Side-chain choices in a minibinder for a sulfur carrier protein

The molybdopterin synthase sulfur carrier subunit from Bacillales presents a mixed surface, where nonpolar side chains on strands and loops lie beside charged groups and exposed backbone. A binder must cover the oily parts while compensating any polar groups that it removes from water.

Target sequence: MESKIKVLCFADLGEKLGRSLEIPAETDLTAAELRQRVIKLYPQFQSDLQSCLIAVNQEYATGETMVNTGDEIAFIPPVSGG

Starting minibinder, 91 residues: SSNKVKKALKKFKKRLRKEGIEDEEVIYLAFHIILHAEKYIKDPGGSSARENLRNIIKAASRIKNPFLKDLAKEIKKAAKEALKALEKAAQ

The two are predicted to dock like this:
């Protein structure tokens, strides 16, 4: 069975991409690499994906934070309006 | 001050874990509160401090969940006080 990283997509991103994505990961990835893989799959949403915060196990992730198949990953778009 | 935001965040996170919230919109808003509050607490004098405080306020204002509403109001109040202090100091 191929290893996959489960990514939760919130708000409008979830409506566009689906609430939960499974991204193939044969090796460990950084959060930045994960973001780029999702962009490659959904290039029409590149701007949306680039603007998201990423949480790993409910904590803020930098682009260098490592992610694994057991982690809870969330893409969190900015809150619109004000 | 950042101390009030820190204390309010601690209560909010504890209640969130205890209540087992499953509503995706509530979880989304809670993530925004937690992440922006943590960034603000790490660097309360930094160039992103006002932006982080504004995002806490935005997300907390949208929480209608009865089990989180009181703690969302508390962190919103703390964030507004901190934002006001920063804006006054910049004048």

All structures and binding outcomes here were predicted by computation, and none was measured. Each variant was made from the running best and compared with it. Changed positions and helices always belong to the binder.

1. The first variant changed Y to L at position 28, in helix 2. The tyrosine lay against target F10, A11, I76, P77 and V79 and hydrogen-bonded to the backbone of P77 and P78. The variant was less likely to bind, by the model, and was set aside. It could not be placed reliably on the target, perhaps because leucine lacks both the broad ring and the hydroxyl.

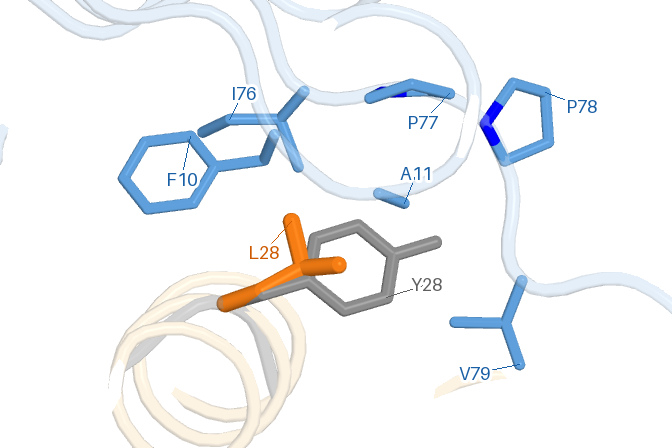
Y to L at position 28, overlaid on the earlier design's pose, with the old side chain gray, the new one orange, and target F10, A11, I76, P77, P78 and V79 blue. The close-ups each come from a single predicted structure, whose polar contacts are dashed; the text goes by what most predictions agree on, which may be fewer bonds.

2. A change of E to D at position 24 shortened a helix 2 side chain that formed a salt bridge with target R19. Predicted binding was about the same, and glutamate stayed. Aspartate kept the bridge, suggesting that either length could present the charge.

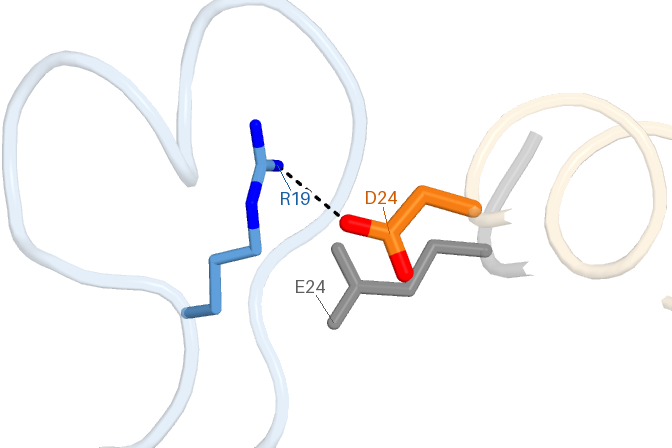
E to D at position 24, beside target R19.

3. This variant combined F to D at position 31, E to W at position 38 and R to N at position 62. Binder F31 had touched target F10, A55, Q58 and I76, while E38 grazed target Y60 and R62 met target V79. The predicted effect was negative, and none was kept. No dependable binding geometry emerged. A carboxylate in a largely nonpolar patch was a plausible cause, but the changes were not separated.

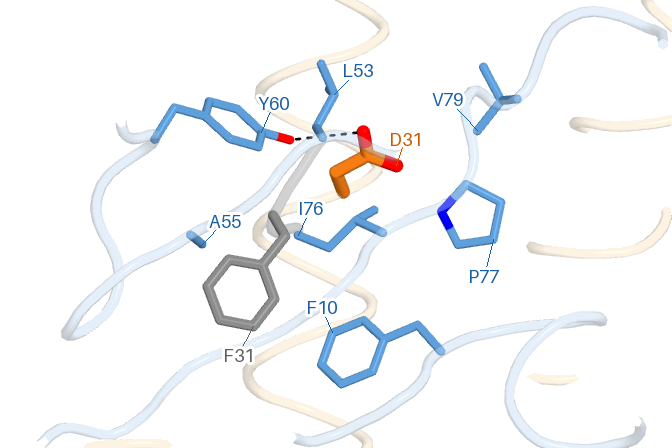
F to D at position 31, with target residues including F10, A55 and I76.

4. In helix 3, K to F at position 58 replaced a lysine that touched target V79 and hydrogen-bonded to the backbone of G81. The predicted effect was neutral, so lysine stayed. Phenylalanine kept the V79 contact without the bond. Elsewhere, binder K13 gained a salt bridge to target E59, and binder E38 settled against target E59 and Y60, possibly offsetting the loss.

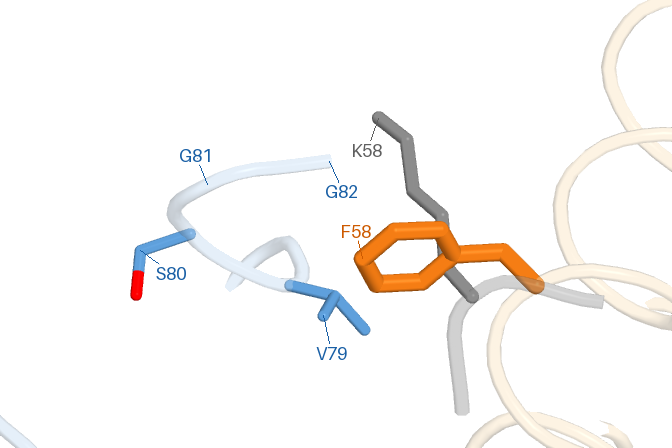
K to F at position 58, near target V79, S80, G81 and G82.

5. Next came F to L at position 31, K to L at position 42 and N to Q at position 55. Only F31 had steady partners, target F10, A55, Q58 and I76. By the model, this variant was far more likely to bind, and it became the running best. L31 retained those partners except A55, while binder L42 and E38 rested against target Y60. From helix 3, Q55 reached target P78 and hydrogen-bonded to the backbone of V79. Nonpolar cover for the tyrosine and a longer reach for the amide may both have helped, though no single change could be credited.

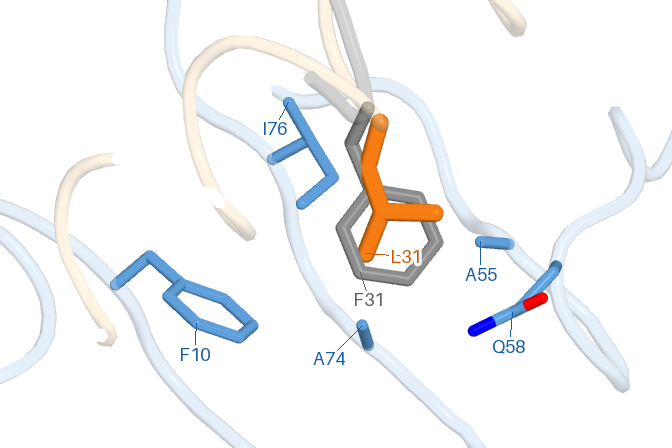
F to L at position 31, among target F10, A55, Q58, A74 and I76.

6. The change of L to Y at position 35 involved a helix 2 leucine nestled among target L53, I54, A55, Y60 and I76. The predicted effect was strongly negative, and leucine stayed. Tyrosine touched only L53 and Y60. Despite some gains elsewhere, binder E24, L31 and H36 lost their packing against target R19, F10 and L53, respectively. The larger ring probably fitted poorly against the strands and shifted the helix.

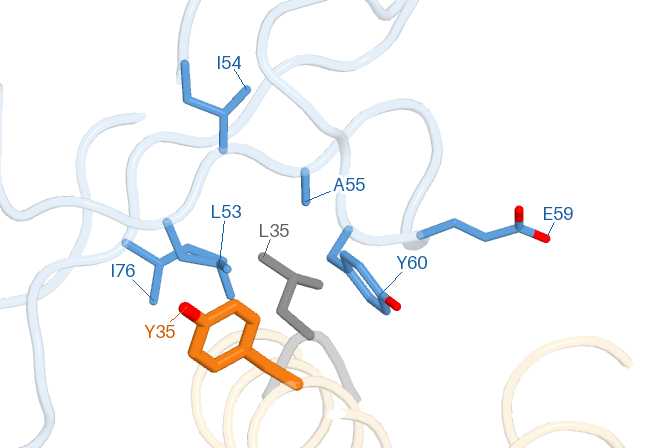
L to Y at position 35, with target L53, I54, A55, E59, Y60 and I76.

7. In helix 1, L to F at position 16 enlarged a residue with no lasting target contact. The variant was more likely to bind, by the model, and became the running best. The ring only brushed target Q58, but neighbouring binder R17 gained hydrogen bonds to the side chain and backbone of Q58 and a salt bridge to target E59. The benefit may therefore have come indirectly, through the positioning of the arginine.

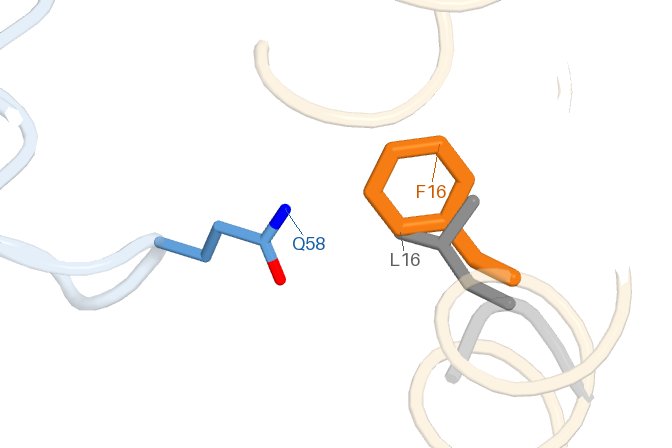
L to F at position 16, near target Q58.

8. A change of F to N at position 16 then exchanged the ring that brushed target Q58 for a small amide. The predicted effect was negative, so phenylalanine remained. Asparagine still grazed Q58, but binder R17 lost its bonds to target Q58 and E59. This supported the idea that the ring positioned R17 in a way that neither leucine nor asparagine did.

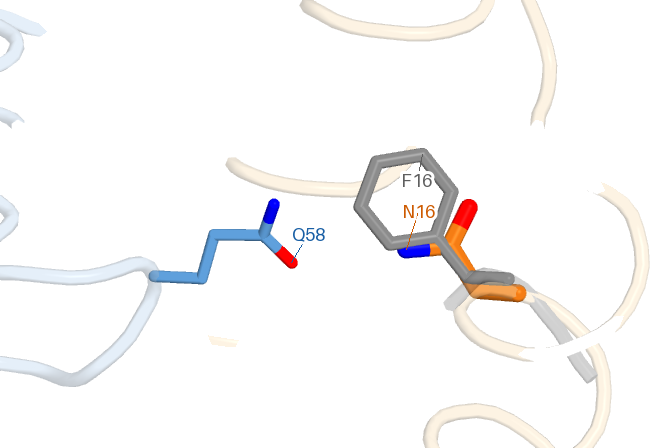
F to N at position 16, near target Q58.

9. In helix 2, E to F at position 38 replaced a glutamate that leaned on target Y60 and hydrogen-bonded to its backbone. The model rated the variant far less likely to bind, and it was dropped. Phenylalanine still touched Y60 but could not form the bond, probably leaving a backbone group without its partner.

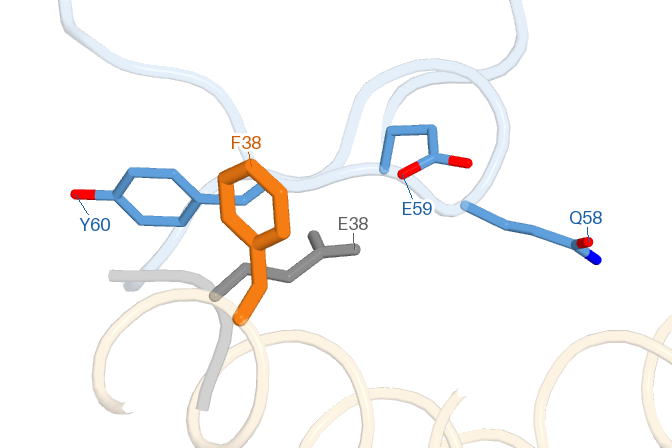
E to F at position 38, alongside target Q58, E59 and Y60.

10. The change of Y to L at position 28 recurred in the current running best. Here tyrosine contacted target F10, A11, I76, P77 and V79, with hydrogen bonds to the backbone from P77 to V79. The predicted effect was strongly negative, and tyrosine stayed. Leucine reached only F10, which suggested that the ring and hydroxyl anchored the binder to the target's proline-containing loop.

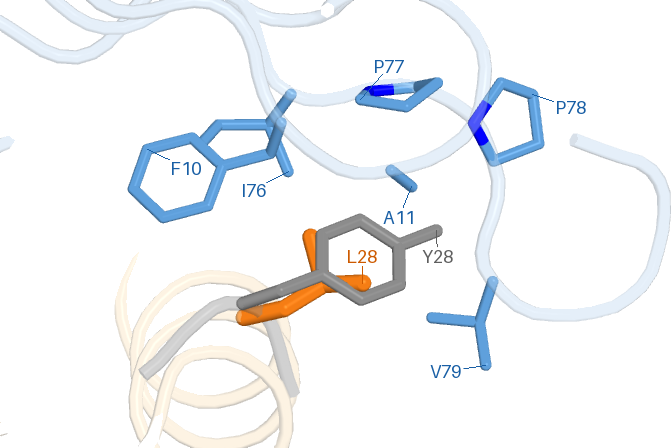
Y to L at position 28, with target F10, A11, I76, P77, P78 and V79.

11. One helical turn along, H to V at position 32 replaced a histidine that touched target I76, P78 and V79 and hydrogen-bonded to the V79 backbone. This variant was far more likely to bind, by the model, and became the running best. Valine kept I76 and V79 without the bond. Binder Q55 gained packing against target V79, while binder R17 lost its bond to the side chain of target Q58. A compact nonpolar group may have suited these aliphatic neighbours better than an imidazole, which is costly to strip of water.

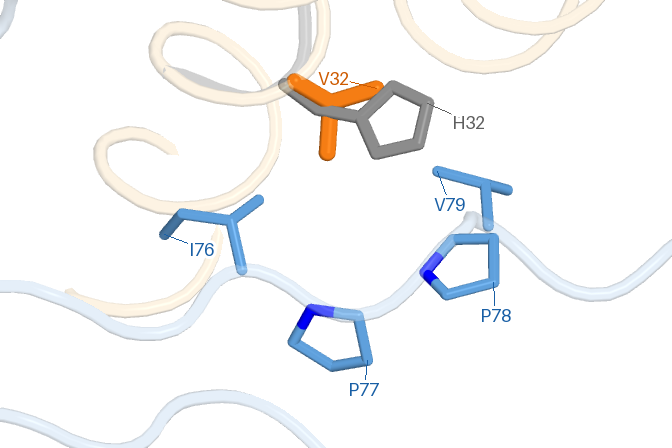
H to V at position 32, facing target I76, P77, P78 and V79.

12. In helix 3, R to K at position 62 conserved the charge of a residue resting on target V79. Predicted binding was essentially unchanged, and arginine stayed. Lysine made the same contact, presumably through its similar hydrocarbon stem.

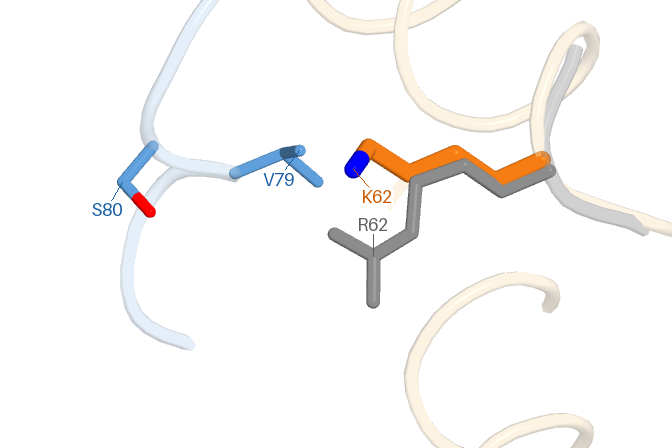
R to K at position 62, beside target V79 and S80.

13. With R to G at position 62, the side chain touching target V79 was removed altogether. The predicted effect was again neutral, and arginine was retained. Glycine made no persistent contact, and binder L35 lost touch with target I54. Position 62 apparently contributed little.

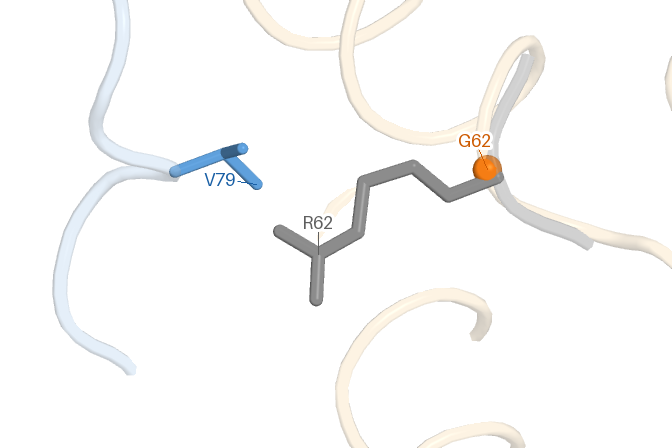
R to G at position 62, beside target V79.

14. This variant joined R to I at position 17, L to R at position 29 and L to F at position 35. Binder R17 had bonded to target E59 and the Q58 backbone, L29 had skimmed target V79, and L35 had sat among target L53, I54, A55, Y60 and I76. The predicted effect was strongly negative, and none was kept. The model found no convincing placement. Crowding at position 35 would agree with the tyrosine result, but the loss of R17 or the new charge at position 29 could also have mattered.

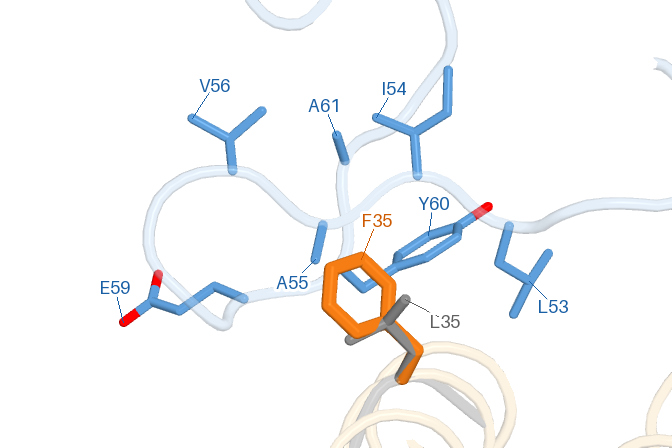
L to F at position 35, overlaid on the earlier design's pose, with target residues including L53, I54, A55 and Y60.

15. In helix 2, I to Y at position 27 altered a contact with target F10. The variant was about as likely to bind, by the model, and isoleucine stayed. Tyrosine kept F10 and added hydrogen bonds to target Q58 and E72. However, binder L31 parted from target F10 and binder L35 from target I54, so gains and losses may have cancelled.

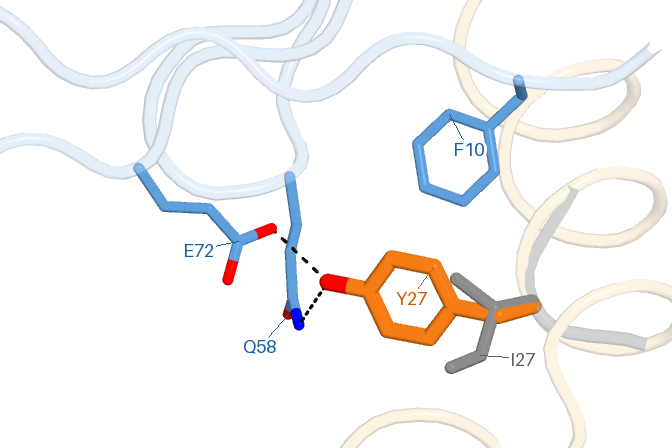
I to Y at position 27, with target F10, Q58 and E72.

16. The change of E to D at position 38 shortened the acid that lay against target E59 and Y60 and hydrogen-bonded to the Y60 backbone. The predicted effect was neutral, and glutamate remained. Aspartate lost E59 but preserved the Y60 contact and bond. Set beside phenylalanine, this pointed to the carboxylate as more important than chain length.

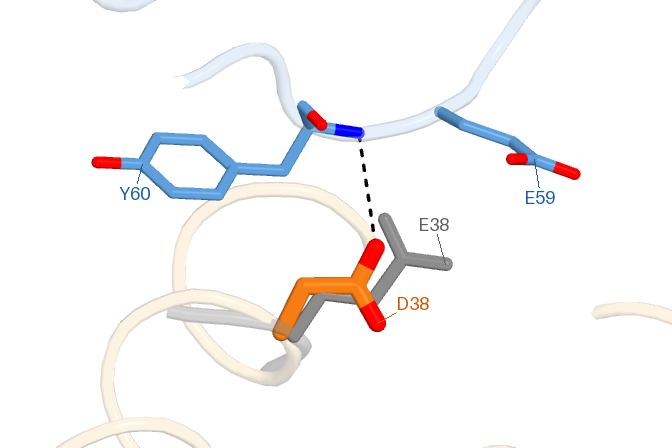
E to D at position 38, alongside target E59 and Y60.

The overall best was variant 11, which was far more likely to bind than the start, by the model. It carried F16, L31, V32, L42 and Q55 as its changed residues.

Final sequence: SSNKVKKALKKFKKRFRKEGIEDEEVIYLALVIILHAEKYILDPGGSSARENLRQIIKAASRIKNPFLKDLAKEIKKAAKEALKALEKAAQ

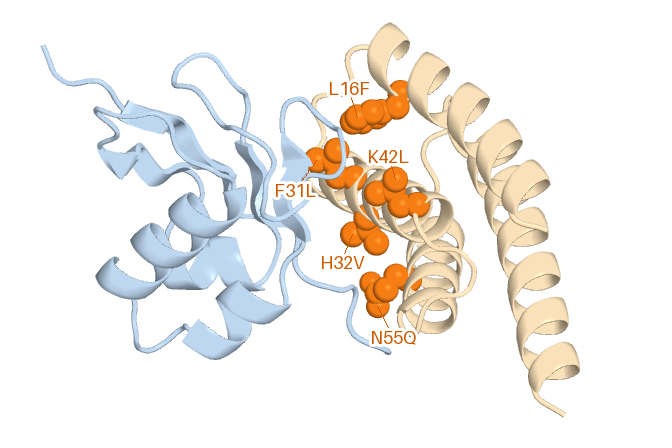
The final complex, with the target pale blue, the binder pale orange and side chains that differ from the start as orange spheres.

For this target, the predictions favored an interface carried by binder helix 2. Its key residues were a tyrosine at position 28, spanning target F10 and the backbone from P77 to V79, a leucine at position 35 against the strands, and an acid of either length at position 38 for the backbone of target Y60. Compact, nonpolar valine was preferred to histidine at position 32. Binder L31, L42 and Q55 were favored as a group, and an aromatic ring at position 16 appeared to help binder R17 reach target Q58 and E59. Positions 24, 27, 58 and 62 tolerated the single changes tried. The predictions argued against trimming Y28 to leucine, placing an aromatic ring at position 35 or 38 and, less certainly, putting a charge at position 31.